# Antibody Fv variants against the short-chain dehydrogenase TIC 32

A protein surface that mixes charged side chains, exposed backbone and small nonpolar patches poses a chemical problem: a binder must cover the nonpolar parts while replacing the hydrogen bonds that polar groups make with water. Such a site spans loops, strands and helices of the chloroplastic short-chain dehydrogenase TIC 32 from Phaseoleae.

Target sequence, possibly one domain of the protein: MWVWPFSRKGGSGFSSSSTAEEVTHGIDGTYLTAIVTGASSGIGAETARVLALRGVHVIMGVIDMIGANNVKEAILKQIPTAKVDIMELDLSSMESVRNFAAKFNSSGLPLNILM

Starting antibody Fv: VH: EVQLVQSGAEVKKPGASVKVSCKASGYTFTSHHMHWVRQAPGQGLEWIGYIYPGNGDTTYRRKFQGRVTMTADTSTSTVYMELSSLRSEDTAVYYCARLGGANRYFAYWGQGTLVTVSS VL: DVQVTQSPSSLSASVGDRVTITCRSSQSLPDWITPKDVSWYLHKPGKAPQLLIYEASNRASGVPDRFSGSGSGTDFTLTISSLQPEDFATYYCQQFLNKTHTFGQGTKVEIK

Structure prediction before any mutation:
């Protein structure tokens, strides 16, 4: 009996960022937009890289604007045509979350992926 | 080398349908969207829509919604565009086109298919 | 729908002339979004359109450096610094915005 529809509480089969690259191989994400939080380092940075590799327009929601810019530059060096943008987001501040949402909604971009 | 080869010219009467094919080679067919663009005589280029052969998803410009159907055959790496209820204004050269990777510009084009609608 | 208007609709020029074509969109992307999804194509009768410029300012592979693109917001420009005999053609800008691809009406460049 599989528990796939019941979320991570019962455990997920998901692994590292290398698994994300394997799972998304051959997918054209050109018409997709993703918000990736915590994208200035670690798993968030790798998630942003893999999505950008698949053509997804990545919006990095971060507190560390300098760190996010370094990640963006590294992605662009590897993937020159990547579409990566950065917006400040402090998840501990409801005002920051509301401002981020308002700015994103006013952009007219779709939201297909939220991480 | 990416190549897009289209079916030959068609002559149709008003009210009929036309189905134009585009055979792709030189890349993984299911991993890229295929677009259709047309040009009527004396007019500019007009984007019609796309199909994603990987899952069959389509998007059509509002003007063509209800009259256009795009399909893909992965066994032959061929996309089809069918335009129904033809009018004289539908006389045009129809191109299939593909984006140049993870971006939004048309780098690869078929040779074009002339569709003439006349009584 | 997004509307894209080119100016001029046609022009006459001589070999060696500097040619400037403008492209204006009825809508723009917010300033914080990059890159700009604007491209330029050359089209000759009986041939498929040929990509010249992508992302507003980048030359496509094999395109001579006399072609350059610039612009931001709603206004974009294609410049041919010294027109050559093979450059007499119709030029189109194309913008991707709101999930749609929109071409300008074209600019025909004719020999004077």
């Amino acid at each position: 009996m599989w528990v796939w529809p019941f979320s991570r509480k019962g455990g997920s089969g998901f692994s590292s960022s290398s698994t994300a690259e394997e799972v998304t191989h051959g997918i054209d994400g050109t018409y997709l937009t993703a918000i990736v939080t915590g994208a200035s380092s670690g798993i968030g940075a790798e998630t942003a890289r893999v999505l950008a590799l698949r053509g997804v327009h990545v919006i990095m929601g971060v507190i560390d604007m300098i760190g996010a810019n370094n990640v963006k530059e590294a992605i662009l060096k590897q993937i020159p045509t990547a579409k990566v943008d950065i917006m400040e987001l402090d998840l501990s501040s409801m005002e920051s979350v509301r401002n981020f949402a308002a700015k994103f909604n006013s952009s007219g971009l779709p939201l297909n992926i939220l991480m | 080398e990416v190549q897009l080869v289209q079916s030959g010219a068609e002559v149709k009467k008003p009210g009929a349908s036309v189905k134009v094919s585009c055979k792709a080679s030189g890349y993984t067919f299911t991993s890229h969207h295929m677009h259709w663009v047309r040009q009527a005589p004396g007019q500019g280029l007009e984007w019609i829509g796309y199909i994603y052969p990987g899952n069959g998803d389509t998007t059509y410009r509002r003007k063509f919604q209800g009259r256009v159907t795009m399909t893909a055959d992965t066994s032959t790496s061929t996309v089809y565009m069918e335009l129904s209820s033809l009018r004289s204004e539908d006389t045009a050269v129809y191109y299939c086109a593909r984006l140049g990777g993870a971006n939004r510009y048309f780098a690869y084009w078929g040779q074009g298919t002339l569709v003439t609608v006349s009584s | 729908d997004v509307q894209v208007t080119q100016s001029p609709s046609s022009l006459s020029a001589s070999v060696g002339d500097r040619v400037t074509i403008t492209c204006r969109s009825s809508q723009s992307l917010p300033d914080w979004i990059t890159p700009k999804d604007v491209s330029w194509y050359l089209h000759k009768p009986g041939k498929a359109p040929q990509l010249l410029i992508y992302e507003a300012s980048n030359r496509a592979s094999g395109v001579p450096d006399r072609f350059s693109g610039s612009g931001s917001g709603t206004d974009f420009t294609l410049t041919i610094s010294s027109l050559q005999p093979e450059d007499f053609a119709t030029y189109y800008c194309q913008q991707f915005l709101n999930k749609t691809h929109t071409f300008g009406q074209g600019t025909k460049v004719e020999i004077k």

Residues are numbered sequentially along each chain. All structures and outcomes here are computed predictions, and none has been tested experimentally. Each variant is made from and compared with the working design, the best so far, which is initially the starting Fv.

## 1. Heavy-chain Y52D

Heavy-chain Y52D puts aspartate in CDR-H2, where Tyr52 lies against target Asp28 and hydrogen-bonds to its backbone. The result is a large predicted loss, and the mutation is dropped. No reliable complex is modelled, so the new contacts are unknown. Aspartate is probably too short to keep the bond, and its charge may repel target Asp28.

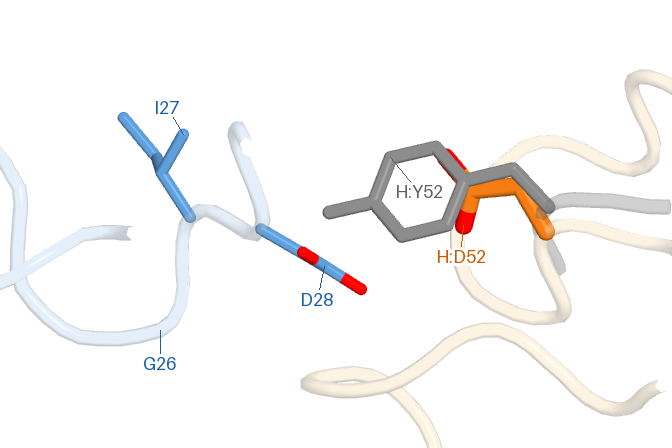
Heavy-chain Y52D beside target Gly26, Ile27 and Asp28, with the old side chain gray, the new one orange and target residues blue. These views use one predicted model apiece and draw its polar contacts as dashes; the text counts only contacts that most of the models share.

## 2. Light-chain H101I

Light-chain H101I replaces a CDR-L3 histidine that hydrogen-bonds to target Tyr31. Predicted affinity decreases sharply, and histidine stays. The model cannot place this variant with confidence. Isoleucine has no polar side-chain atom, so it plausibly deprives the target tyrosine of a partner.

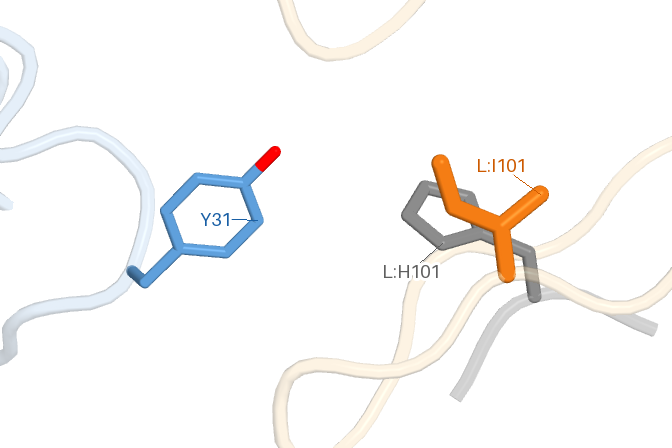
Light-chain H101I beside target Tyr31.

## 3. Light-chain W32F

Light-chain W32F shrinks an aromatic residue in CDR-L1 that contacts target Ile59, Asp85, Met87 and Lys103. Predicted binding is improved, and this variant becomes the working design.

Phenylalanine leaves target Asp85, keeps the other neighbors and adds target Ser107 and Leu109. Light-chain Ile33 now meets target His57, and heavy-chain Ala102 meets target Gly55. Light-chain Thr34 loses its side-chain hydrogen bond to target Asp85, while its backbone gains one to target Lys72. The smaller ring may settle differently into this largely nonpolar patch, letting the loop shift.

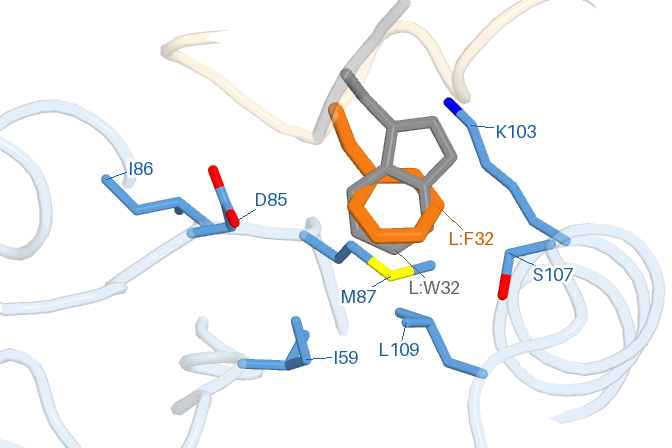
Light-chain W32F among target Ile59, Asp85, Met87, Lys103, Ser107 and Leu109.

## 4. Light-chain P35Y

Light-chain P35Y changes a CDR-L1 proline whose backbone hydrogen-bonds to target Lys83. The variant is expected to be a stronger binder and is carried forward.

Tyrosine hydrogen-bonds to target His57 and rests against both His57 and Lys83. Heavy-chain Asn103 gains a hydrogen bond to target Lys83, while heavy-chain Arg104 reaches target Tyr31 and approaches the positive charge of that lysine. Some contacts lapse, including heavy-chain Ala102 with target Gly55 and the light-chain Thr34 backbone bond to target Lys72. A ring with a polar tip probably compensates by covering adjacent strand residues.

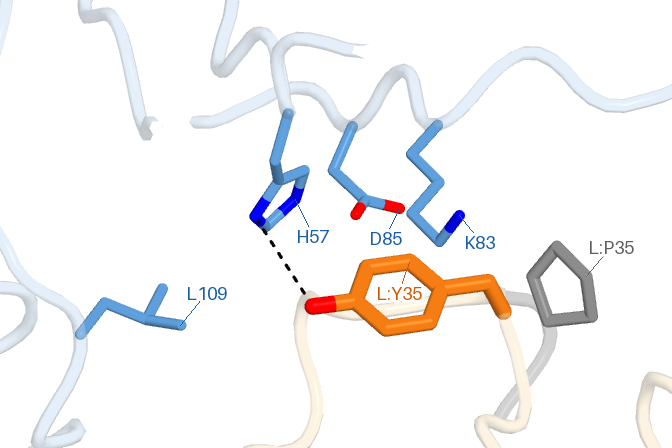
Light-chain P35Y near target His57, Lys83, Asp85 and Leu109.

## 5. Light-chain T34R

Light-chain T34R replaces a CDR-L1 threonine that hydrogen-bonds to target Lys72 and Asp85 through its side chain, and to Asp85 through its backbone. Predicted binding is reduced, so threonine is retained. Arginine keeps only the backbone bond. A short hydroxyl that both donates and accepts hydrogen bonds likely suits these oppositely charged neighbors better than a long cation does.

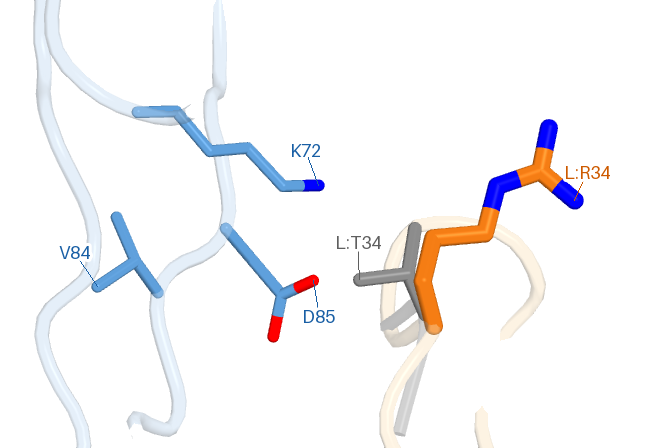
Light-chain T34R near target Lys72, Val84 and Asp85.

## 6. Heavy-chain Y50T

Heavy-chain Y50T removes a CDR-H2 ring that leans on target Tyr31. By the model, this variant is less likely to bind, and the working design stands. Threonine makes no consistent target contact. Heavy-chain Arg104 also leaves target Tyr31, and heavy-chain Asn103 loses its bond to target Lys83. The smaller residue probably leaves the target tyrosine less enclosed.

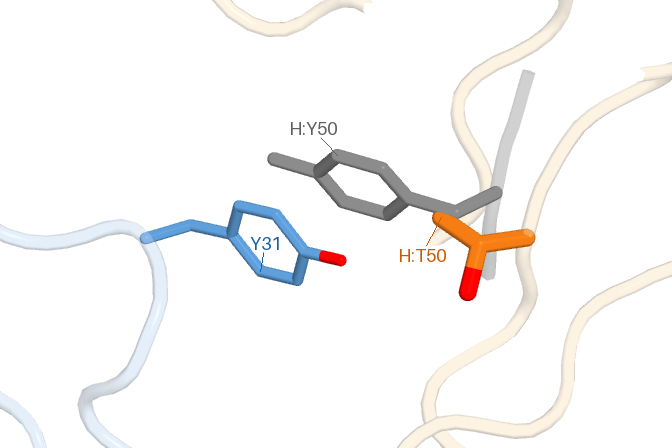
Heavy-chain Y50T beside target Tyr31.

## 7. Heavy-chain Y52N + light-chain Y35P

Heavy-chain Y52N + light-chain Y35P replaces the tyrosine at target Asp28 and the one at target His57 and Lys83, respectively. Predicted affinity decreases greatly, and neither mutation is kept. The modelled complex is too uncertain to yield contacts. Both mutations remove a ring and its hydroxyl, and proline reverses the predicted gain of variant 4, so both may contribute in unknown shares.

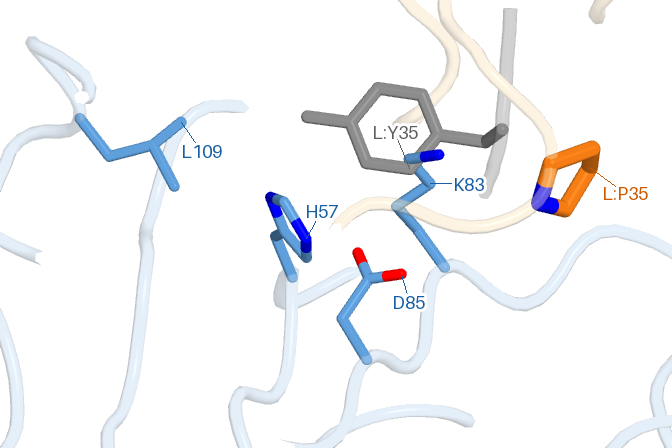
Light-chain Y35P near target His57, Lys83, Asp85 and Leu109.

## 8. Light-chain H101M

Light-chain H101M substitutes flexible methionine for the histidine that now both touches and hydrogen-bonds to target Tyr31. The variant is expected to be a much weaker binder and is set aside. No dependable binding arrangement emerges. Together with isoleucine, this suggests that nonpolar bulk, whether branched or flexible, cannot replace the polar ring.

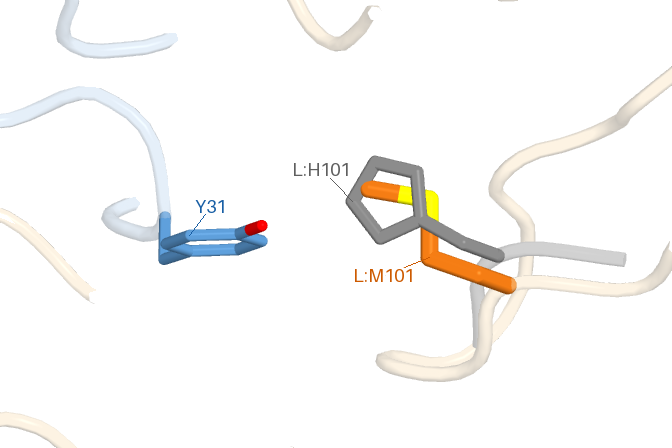
Light-chain H101M beside target Tyr31.

## 9. Heavy-chain N103Q

Heavy-chain N103Q lengthens a CDR-H3 amide that touches target Thr81 and hydrogen-bonds to target Lys83. Predicted binding is essentially unchanged, and asparagine remains. Glutamine keeps the threonine contact but loses the bond, which therefore seems to contribute little, perhaps because water can serve instead.

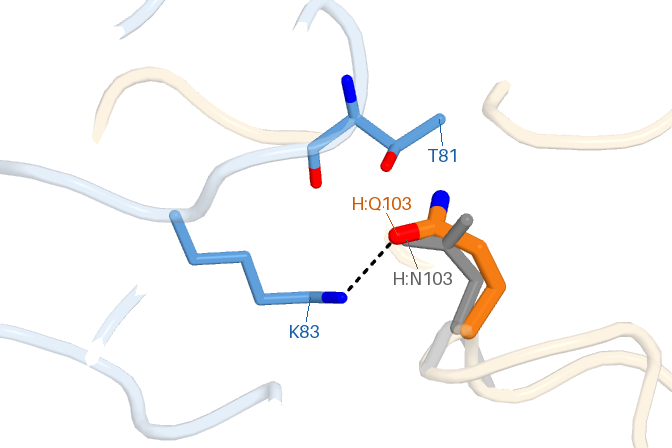
Heavy-chain N103Q near target Thr81 and Lys83.

## 10. Heavy-chain A102G

Heavy-chain A102G removes the methyl group of a CDR-H3 alanine that only grazes target Thr30, Arg54, Gly55 and Lys83. Predicted affinity stays about the same, and the working design keeps alanine. Glycine still brushes target Thr30 and Gly55, while heavy-chain Arg104 loses both its contact with target Tyr31 and its close approach to the charge of target Lys83. The methyl group apparently adds little.

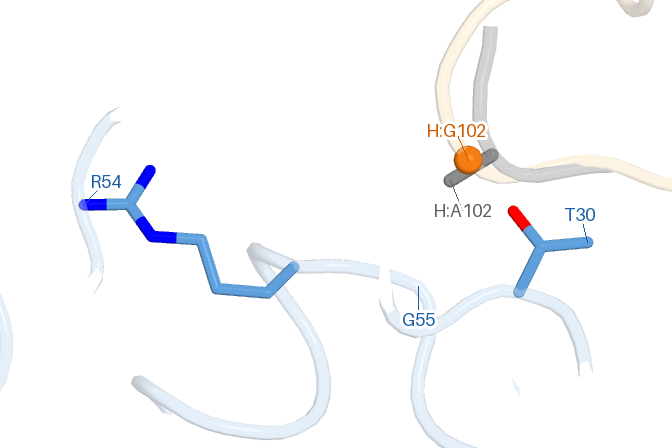
Heavy-chain A102G near target Thr30, Arg54 and Gly55.

## 11. Heavy-chain R104L

Heavy-chain R104L replaces a CDR-H3 arginine that hydrogen-bonds to the backbone of target Thr30 and contacts target Thr30, Tyr31 and the similarly charged Lys83. This brings a predicted loss, and arginine is kept. Leucine touches only target Tyr31, and other binder residues lose interactions with target Thr30, Lys83 and Pro110. Arginine's reach and backbone bond probably outweigh any charge repulsion.

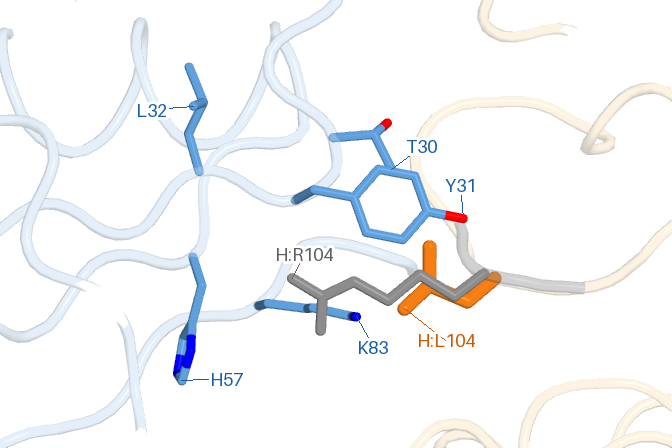
Heavy-chain R104L near target Thr30, Tyr31 and Lys83.

## 12. Heavy-chain R104V

Heavy-chain R104V puts a shorter, branched residue in place of the same arginine at target Thr30, Tyr31 and Lys83. Predicted affinity decreases, leaving the working design as it is. Valine likewise contacts only target Tyr31, and heavy-chain Asn103 loses its bond to target Lys83. Both replacements point to a need for length and a hydrogen-bond donor.

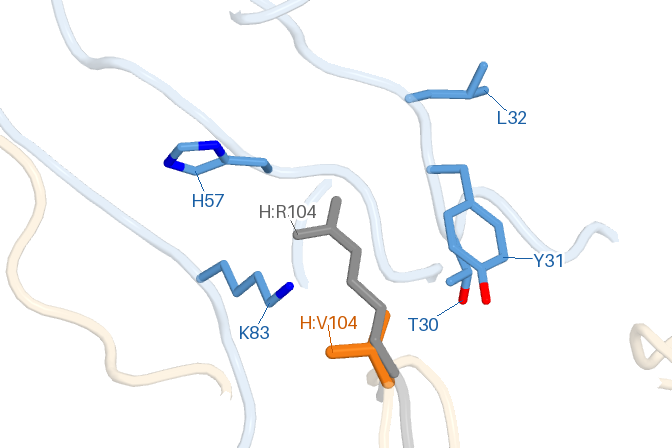
Heavy-chain R104V near target Thr30, Tyr31 and Lys83.

## 13. Light-chain Y35Q

Light-chain Y35Q exchanges the ring at target His57 and Lys83 for a flexible amide. The variant is expected to be a weaker binder, so tyrosine stays. Glutamine hydrogen-bonds instead to the backbone of target Ala82 and Val84, while heavy-chain CDR-H3 loses its Asn103 bond to target Lys83 and its Arg104 bond to target Thr30. Since tyrosine also outranks proline, aromatic coverage seems to matter more than hydrogen bonding alone.

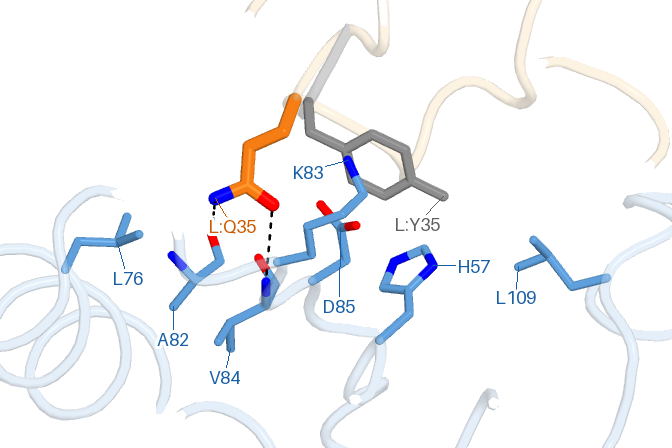
Light-chain Y35Q near target His57, Ala82, Lys83 and Val84.

## 14. Heavy-chain A102Y + light-chain F32W

Heavy-chain A102Y + light-chain F32W enlarges the alanine that skims target Thr30, Arg54, Gly55 and Lys83, and restores tryptophan where phenylalanine contacts target Ile59, Met87, Lys103, Ser107 and Leu109. The pair gives a predicted gain and enters the working design.

Heavy-chain Tyr102 lies against target Asp28 and Arg54, and its backbone hydrogen-bonds to target Thr30. Light-chain Trp32 resumes its original contacts. Heavy-chain Asn103 loses its bond to target Lys83, and heavy-chain Arg104 leaves target Tyr31. The new tyrosine plausibly helps by filling unused space, given that phenylalanine outranks tryptophan in variant 3, but neither mutation is tested alone in this background, so the credit belongs to the pair.

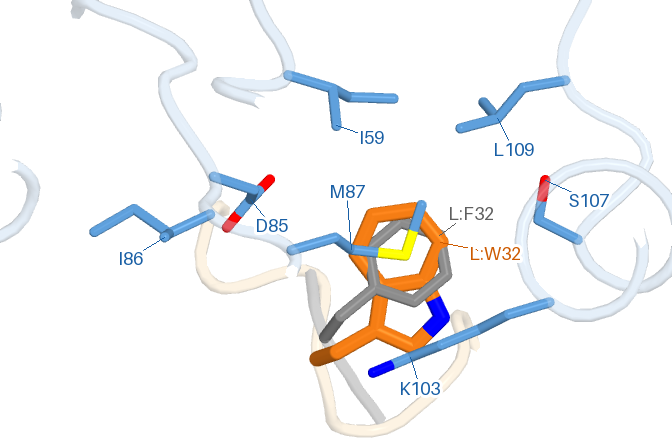
Light-chain F32W among target Ile59, Asp85, Met87, Lys103, Ser107 and Leu109.

## Final design and target preferences

Variant 14 is the best overall, with a large predicted gain over the start. Its net mutations are heavy-chain A102Y + light-chain P35Y, and its interface is modelled with confidence.

Final Fv: VH: EVQLVQSGAEVKKPGASVKVSCKASGYTFTSHHMHWVRQAPGQGLEWIGYIYPGNGDTTYRRKFQGRVTMTADTSTSTVYMELSSLRSEDTAVYYCARLGGYNRYFAYWGQGTLVTVSS VL: DVQVTQSPSSLSASVGDRVTITCRSSQSLPDWITYKDVSWYLHKPGKAPQLLIYEASNRASGVPDRFSGSGSGTDFTLTISSLQPEDFATYYCQQFLNKTHTFGQGTKVEIK

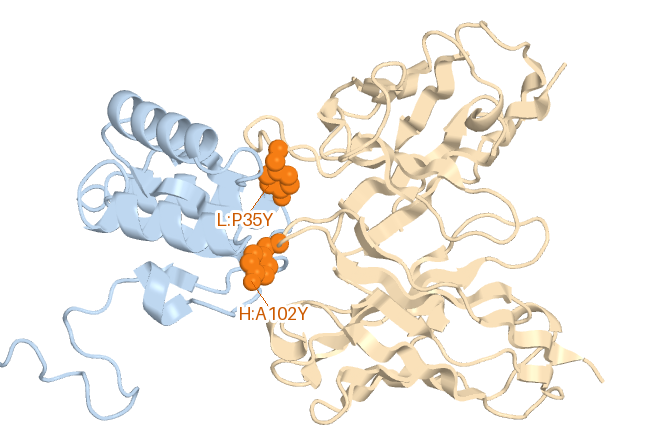
The final complex, with the target pale blue, the binder pale orange and side chains that differ from the start as orange spheres.

The predictions favor aromatic and hydrogen-bonding residues around the target loop from Gly26 to Tyr31. Target Tyr31 is best served by a polar ring at light-chain His101 and an aromatic wall at heavy-chain Tyr50. The loop's backbone takes hydrogen bonds from the long side chains of heavy-chain Tyr52 and Arg104. Heavy-chain Ser31, His33 and His35 also bond to this loop, although no variant tests them.

Along the target strands, the model prefers a small hydroxyl at light-chain position 34 and tyrosine at 35. Light-chain position 32 accommodates either aromatic residue tried, with tryptophan accompanying heavy-chain Tyr102 in the best design. Heavy-chain position 103 tolerates either amide.

The predictions disfavor replacing light-chain His101 or heavy-chain Arg104 with nonpolar residues, shrinking the tested interface tyrosines, and introducing an acid beside target Asp28 or a long cation beside target Lys72.